# A nanobody against the helical face of a bacterial four-helix bundle protein

A tryptophan is the most distinctive residue of this site, its broad indole ring lying on a helical surface among alanines, valines, tyrosines and several charged side chains. The surface belongs to a bacterial four-helix bundle protein, and the binder was a nanobody (VHH).

Target sequence: MQEERRSISSYRDLVVWNAAVDLAVNCYDITTRFPAHELYGMTSQIRRSSTSIAANIAEGHGRESTGAFIQFLRIAQGSLKELETHMVISGRVGLIGQQEMDDILMKASHIGKMLRSMTRSLQRRTS

Starting nanobody: QVQLVESGGGLVQAGGSLRLSCAASGSDISVAYWGWYRQAPGKQREVVATSLVSGSTKYADSVKGRFTISRDNDKNTVDLQMNNLKPEDTADYYCRAIVFTPGPGLQDYWGQGTQVTVSS

Structure prediction before any mutation:
């Protein structure tokens, strides 16, 4: 079934937003296997930082100014770096395996490239 | 507050087809993950097909090539087109949704199931 898509006026049409939501789902799945004593520790930190990436992209897209959008994309980049740090720590303390860590870091790197590319594109539109 | 409603199950002869549907109730929700699962009597529940919001899909080996998952993000629905059905596909089928909400984050929901019976 083919469905007519709306123009890129919705944050849900952004490739980077969709990738960020996918990453958050992957992190949700990985952290379901963490021990209960991590519920308010690393589980909470990973889930918060991963969902914040998509949330800040959406918030920025909803702003009327390009400068505000850029600011929220930079906040999303910060959340991405926080998530990467939690993943490295989780790998070093044995909460996740090397393959799981590498897979998440690869997806995060791809999102980071998209955020930087979008920020540069928006900066060229402002003088 | 999100409710999942499955439909489309029933009795079908081997070689036939069915289309299962699942709809998520609620406004302004974003379904980050759709999954179809099945449980045959006396068996553990198994994943059949999944769809991420990006369009990435995965299938169990036993159904690959015969089943197709598709989603409609505007209607918040997911379908499972099941072709060339076999008696071993007989099971209760469940839809699952992980819904993204900026405040509470990801929330996990399950449907109540729909029965599929494939007769020989």
């Amino acid at each position: 079934m083919q469905e007519e898509r709306r123009s890129i006026s919705s944050y849900r049409d952004l490739v980077v937003w969709n990738a960020a939501v996918d990453l958050a789902v992957n992190c949700y799945d990985i952290t379901t296997r963490f021990p209960a004593h991590e519920l308010y520790g690393m589980t909470s930190q990973i889930r918060r930082s991963s969902t914040s990436i998509a949330a800040n992209i959406a918030e920025g897209h909803g702003r009327e100014s390009t400068g505000a959008f850029i600011q929220f994309l930079r906040i999303a980049q910060g959340s991405l770096k926080e998530l990467e740090t939690h993943m490295v720590i989780s790998g070093r303390v044995g909460l996740i395996g090397q393959q799981e860590m590498d897979d998440i870091l690869m997806k995060a790197s791809h999102i980071g490239k998209m955020l930087r590319s979008m920020t540069r594109s928006l900066q060229r539109r402002t003088s | 507050q999100v409710q999942l409603v499955e439909s489309g199950g029933g009795l079908v002869q081997a070689g036939g087809s069915l289309r299962l549907s699942c709809a998520a109730s609620g406004s302004d929700i974003s379904v980050a993950y759709w999954g179809w699962y099945r449980q045959a009597p006396g068996k553990q529940r198994e994943v059949v097909a999944t769809s991420l919001v990006s369009g990435s899909t995965k299938y169990a080996d036993s159904v690959k090539g015969r089943f197709t998952i598709s989603r409609d993000n505007d209607k918040n629905t997911v379908d499972l087109q099941m072709n060339n059905l076999k008696p071993e596909d007989t099971a209760d089928y469940y839809c699952r949704a992980i819904v993204f909400t900026p405040g509470p984050g990801l929330q996990d929901y399950w449907g109540q199931g729909t029965q599929v019976t494939v007769s020989s």

All structures and binding effects described here came from computational prediction, and none was measured in a laboratory. Residues are numbered sequentially along each chain, so nanobody positions do not follow a standard antibody scheme. Each variant was made from, and compared with, the best design so far, called the incumbent. Mutations always refer to the nanobody.

## The surfaces around target W17 and R12

The predicted consequence of F100R, in CDR3, was greatly weakened binding. The nanobody's F100 had rested against target W17, T51, A54 and A55, whereas the arginine variant could not be placed on the target with confidence. That patch offers an aromatic ring and small, uncharged side chains, so it probably suited a phenyl ring much better than a charge in need of water or an acidic partner. The starting design remained the incumbent.

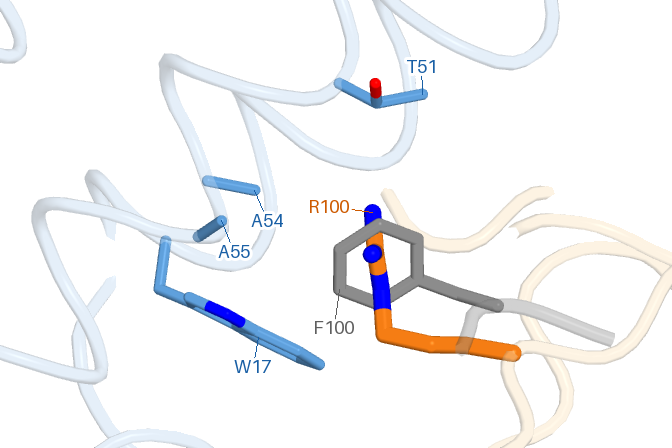
F100R, with the variant laid onto the earlier pose, showing the old side chain in gray, the new one in orange and target W17, T51, A54 and A55 in blue. Here and below, any dashes link polar atoms that lie close in one sampled model; a bond that most other predictions lack is treated as absent in the text.

I29R, in CDR1, was predicted to be highly detrimental to binding relative to the incumbent. The backbone of nanobody I29 had formed a hydrogen bond with target R12, and with arginine in its place no reliable pose emerged. Because a backbone bond does not directly require any particular side chain, the contacts did not explain the loss. The mutation was dropped.

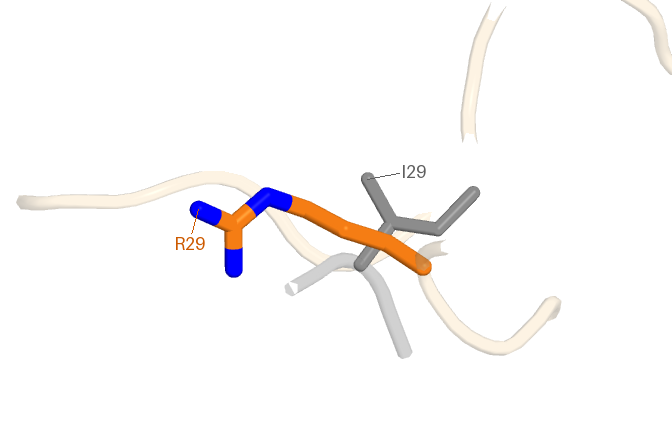
I29R, with no target residue close enough to be drawn.

## CDR2 and CDR1 along the helix bearing target D22

Relative to the incumbent, L52W in CDR2 seemed to favor complex formation in the model. Leucine had lain against target D22 and V25, and tryptophan kept those contacts while extending to N26. Elsewhere, nanobody R96 gained a salt bridge with target D29, and nanobody I98 came against V25. The larger ring probably covered this stretch of helix more fully and may have helped CDR3 settle beside it. L52W was carried forward into the new incumbent.

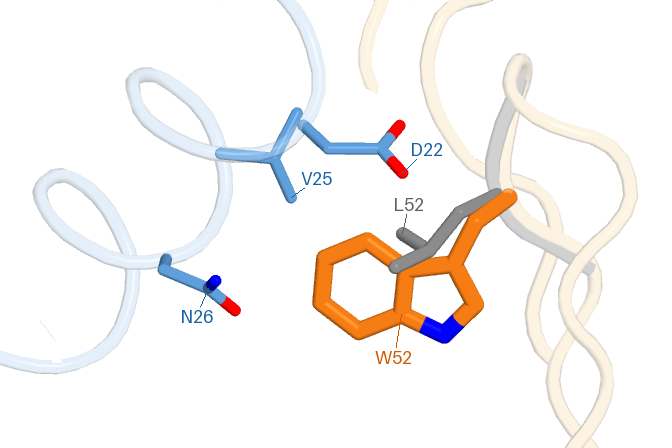
L52W beside target D22, V25 and N26.

The computed consequence of D28E, in CDR1, was essentially preserved binding. The nanobody's aspartate had only grazed target R12, and the glutamate made no lasting contact with the target. A longer acidic side chain might in principle reach a nearby arginine, but no salt bridge appeared, suggesting that this position contributed little. The incumbent kept D28.

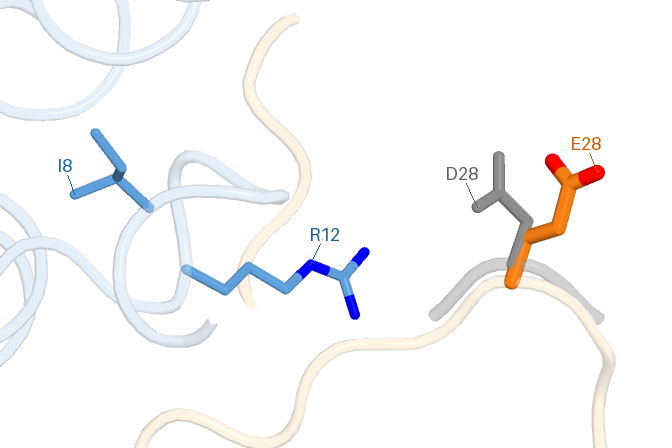
D28E with target I8 and R12.

V53A, in CDR2, was predicted to benefit binding relative to the incumbent. Valine had touched target N18 and V21 while its backbone hydrogen-bonded to D22. Alanine retained the V21 contact and the backbone bond but no longer reached N18, and nanobody I98 lost its contact with target Y28. These losses did not account for an improvement, although a smaller side chain may have let the loop sit more comfortably against the helix. V53A joined L52W in the incumbent.

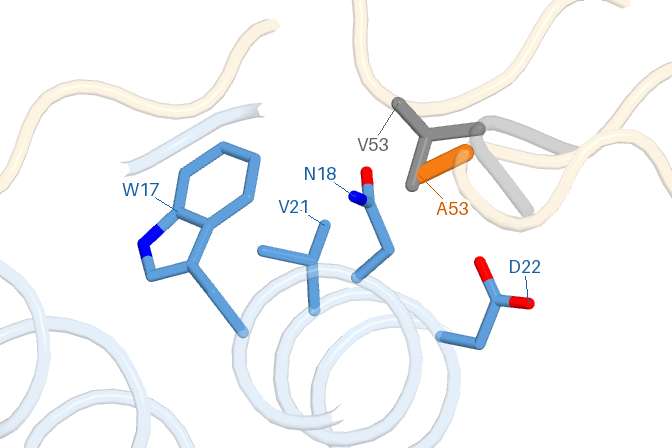
V53A among target W17, N18, V21 and D22.

Relative to the incumbent, S30D+A32S+S54T seemed to leave predicted complex formation about unchanged. In CDR1, aspartate at position 30 turned a glancing contact with target R12 into a salt bridge, while serine at 32, like the alanine before it, only brushed the target. In CDR2, threonine at 54 preserved serine's backbone and side-chain hydrogen bonding to target D22 and added contact with N18 and A19. Nanobody A53 shifted from target V21 to N18, and nanobody P102 met target Y11.

The added contacts brought no net gain, perhaps because an exposed salt bridge must compete with water, or because the mutations offset one another. None was kept.

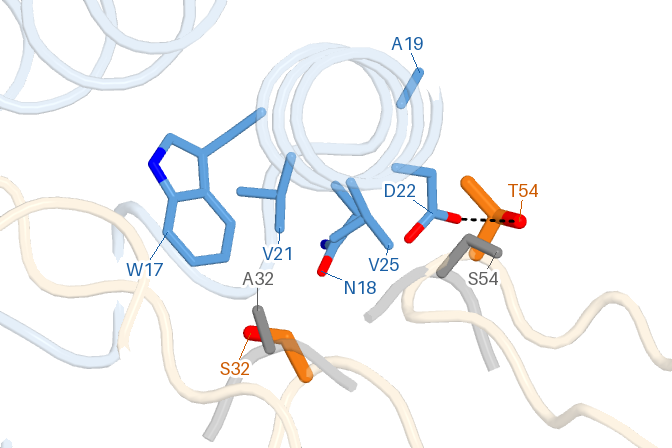
S54T and A32S with target W17, N18, A19, V21, D22 and V25.

## CDR3 and CDR2 from target W17 to D29

The modelled consequence of Y33I+S54H+F100I was severely weakened binding. In the incumbent, Y33 of CDR1 lay on target V25, S54 hydrogen-bonded to target D22, and F100 spanned target W17, V21, T51 and A54. The variant yielded no trustworthy pose. It had exchanged aromatic rings for branched aliphatic side chains and a small hydroxyl for a bulky imidazole. Any of these changes could have spoiled the fit, so none could be blamed individually, and all were discarded.

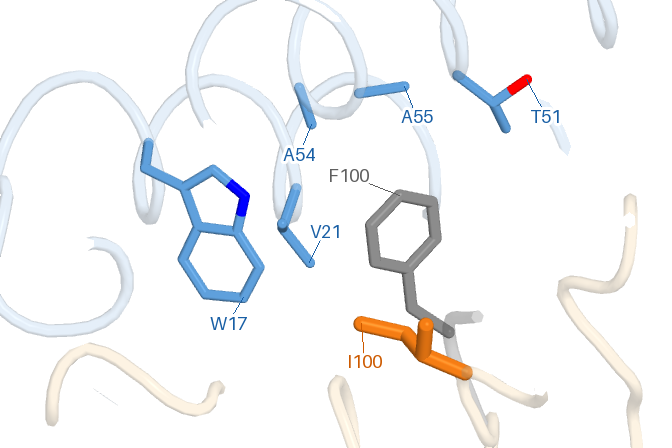
F100I, with the variant laid onto the earlier pose, beside target W17, V21, T51, A54 and A55.

F100Q was expected to be strongly detrimental to binding compared with the incumbent. Glutamine still touched target W17 and V21 but gave up phenylalanine's contacts with T51 and A54. Since glutamine is neutral, arginine's charge was unlikely to be the whole explanation for the earlier result here. Both single mutations suggested that this patch favored a broad, nonpolar ring able to bridge its neighboring helices. F100 stayed.

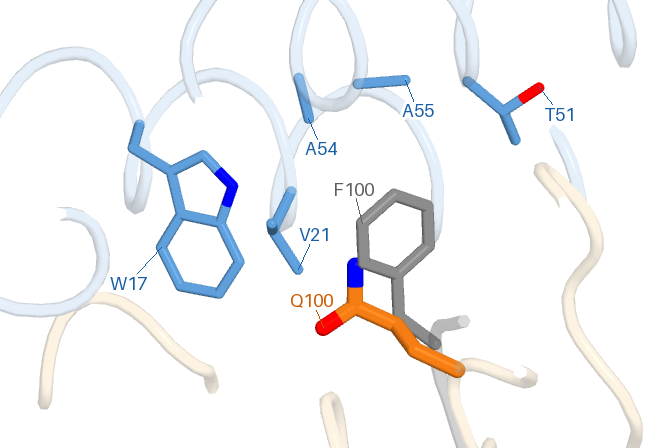
F100Q with target W17, V21, T51, A54 and A55.

Relative to the incumbent, A53H+R96A+L106I seemed to disfavor complex formation heavily in the prediction. Nanobody A53 had sat on target V21 with its backbone bonded to D22, R96 had paired with target D29, and L106 in CDR3 had nestled among target A24, V25, Y28 and T51. No dependable pose was found for the variant. Histidine may have crowded the helix, alanine could not make the salt bridge, and isoleucine branches differently from leucine. Their separate effects were unresolved, and the incumbent stood.

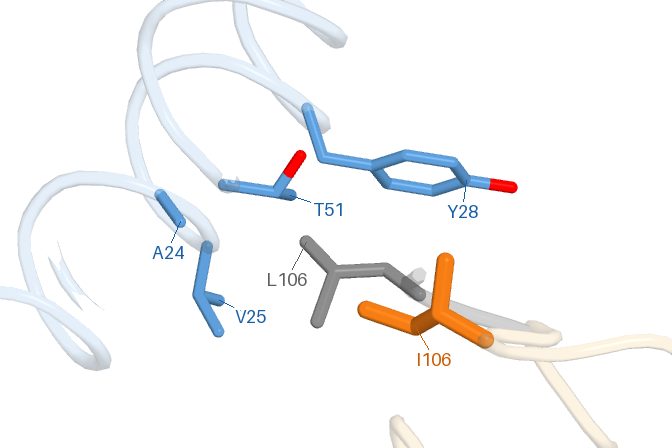
L106I, with the variant laid onto the earlier pose, among target A24, V25, Y28 and T51.

The predicted consequence of W52R was much weaker binding. Tryptophan had covered target D22, V25 and N26. Arginine still lay against D22 and formed a hydrogen bond with N26, but it lost V25, while nanobody I98 regained target Y28. Despite the acidic residues nearby, the arginine formed no salt bridge. Leucine and tryptophan had both reached V25, so nonpolar coverage of that valine probably mattered more than a new polar bond. W52 was retained.

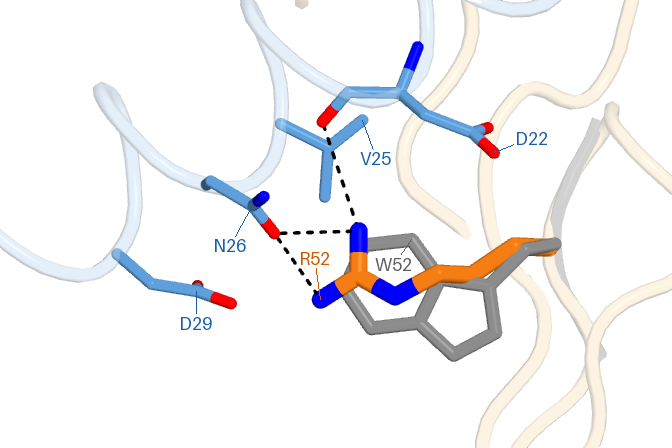
W52R beside target D22, V25, N26 and D29.

R96S, at the base of CDR3, was computed to be very detrimental to binding relative to the incumbent. Arginine had supplied the salt bridge to target D29, and the serine variant could not be confidently positioned. Serine is short and uncharged, so loss of that pairing was a plausible cause, although arginine may also have supported the loop's shape. This single mutation implicated R96 in a way that the earlier combination containing R96A could not. The incumbent kept its arginine.

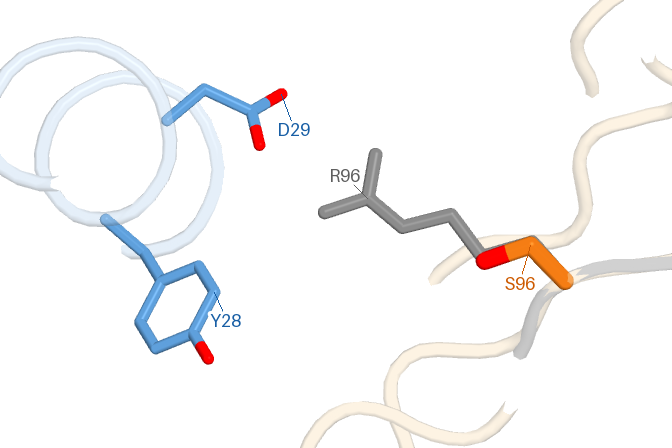
R96S, with the variant laid onto the earlier pose, near target Y28 and D29.

## The CDR1 edge and its neighboring loops

Relative to the incumbent, S30N seemed to leave modelled complex formation largely unaffected. The nanobody's serine had skimmed target R12 and W17, and asparagine rested more fully against R12. Together with the combination containing S30D, this suggested that position 30 accepted several small polar side chains, with little reward for closer contact with the arginine. The mutation was not adopted.

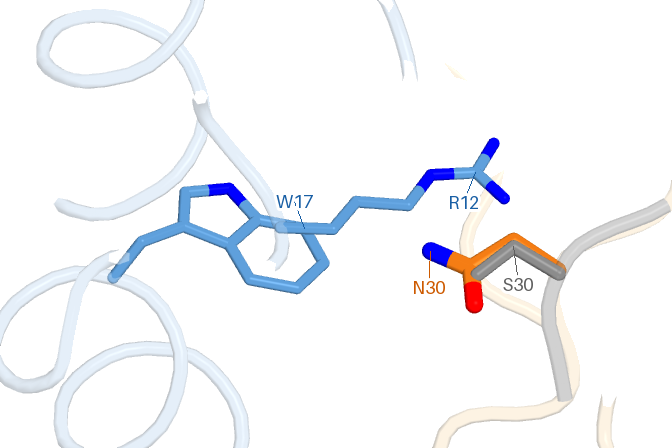
S30N near target R12 and W17.

The computed consequence of A32V+P102L+P104N was strengthened binding. In CDR1, alanine at 32 had scarcely reached target V21 and V25, whereas valine packed against V21. In CDR3, neither proline had held a steady target contact; leucine at 102 now met target A55, while asparagine at 104 stayed clear. Elsewhere, nanobody S30 gained a hydrogen bond to target R12, A53 regained target N18, and F100 lost target T51.

Extra nonpolar contact at V21 and A55 was a reasonable explanation, but removing the prolines could also have let CDR3 adjust. No variant separated these contributions, and all three mutations entered the incumbent together.

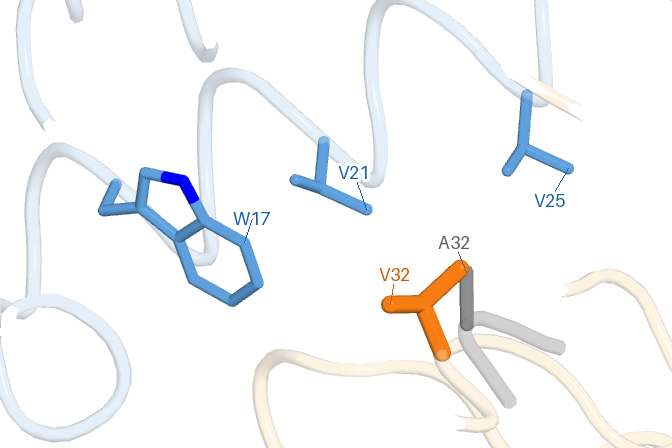
A32V with target W17, V21 and V25.

S54G was predicted to be sharply detrimental to binding relative to the incumbent. Serine had engaged target D22 through both backbone and side chain, and the glycine variant gave no convincing pose. Glycine removes the hydroxyl and makes the backbone more flexible, either of which could have loosened CDR2. The earlier tolerance of a combination containing threonine, which also has a hydroxyl, fitted this reading. S54 stayed.

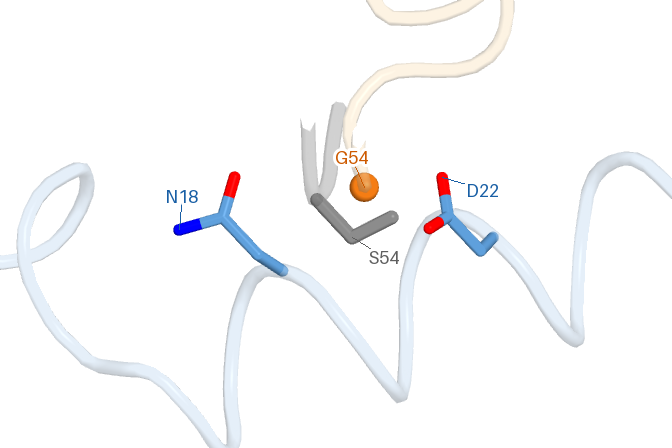
S54G beside target N18 and D22.

Relative to the incumbent, Y33F+S54K+L106R seemed to disfavor predicted complex formation by a wide margin. Nanobody Y33 had contacted target V25, S54 had bonded to target D22, and L106 had occupied the patch formed by target A24, V25, Y28 and T51. The variant's placement was too uncertain to assign contacts. Phenylalanine kept the ring at 33, but lysine replaced a short hydrogen-bond donor with a long chain, and arginine brought charge to a largely nonpolar patch. The latter changes looked more disruptive, though neither was isolated. The combination was set aside.

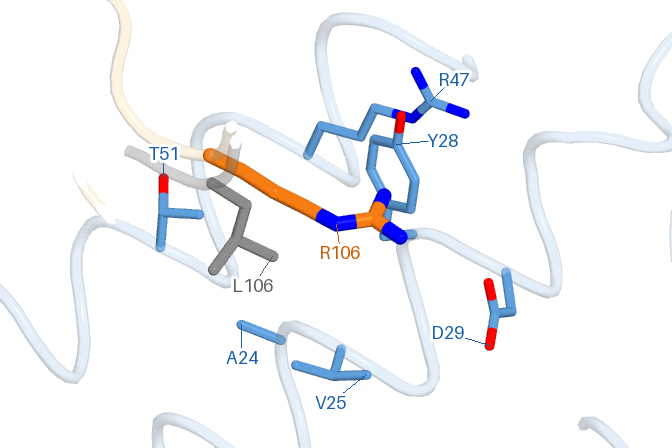
L106R, with the variant laid onto the earlier pose, among target A24, V25, Y28, D29, R47 and T51.

The expected consequence of I29K was roughly preserved binding. By this stage nanobody I29 had no persistent target contact, and lysine had none either, although the hydrogen bond between nanobody S30 and target R12 disappeared. The result differed markedly from that of I29R, but both the side chain and the surrounding design had changed, so no general rule about positive charge here followed. The incumbent kept I29.

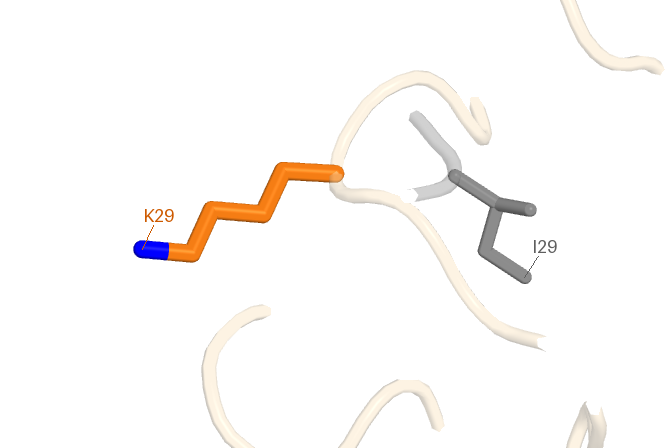
I29K, with the old binder laid onto the new pose and no target residue close enough to be drawn.

## The whole interface

The best design overall carried A32V+L52W+V53A+P102L+P104N. It was predicted to bind far better than the starting nanobody, and its interface was modelled with confidence.

Final nanobody: QVQLVESGGGLVQAGGSLRLSCAASGSDISVVYWGWYRQAPGKQREVVATSWASGSTKYADSVKGRFTISRDNDKNTVDLQMNNLKPEDTADYYCRAIVFTLGNGLQDYWGQGTQVTVSS

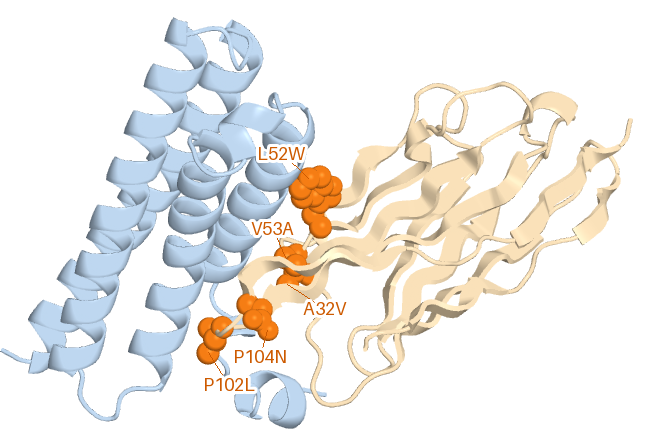
The final complex, with the target in pale blue, the nanobody in pale orange and side chains that differ from the start as orange spheres.

The predictions favored a binder that covered the target's nonpolar helical surface and paired with the acidic residues along it. In CDR3, that meant phenylalanine at 100 against target W17, A54 and A55, and arginine at 96 opposite target D29. In CDR2, it meant tryptophan at 52 across target D22, V25 and N26, a small alanine at 53, and a short hydroxyl-bearing side chain at 54 to bond with D22.

Further packing came from nanobody V32 on target V21, Y33 and I98 on target V25, L102 on target A55, D108 on target Y28, and L106 among target A24, V25, Y28 and T51. None of these residues was tested alone, so their individual importance remained uncertain.

The predictions argued against polar or charged replacements for nanobody F100, arginine in place of W52, and removal of the R96 charge or the S54 hydroxyl. Arginine at nanobody position 29 also fared badly in the starting design, for unclear reasons. Added contact with target R12 earned little, and the models favored keeping the D22 and D29 pairings while fitting nonpolar side chains closely around target W17, V21 and V25.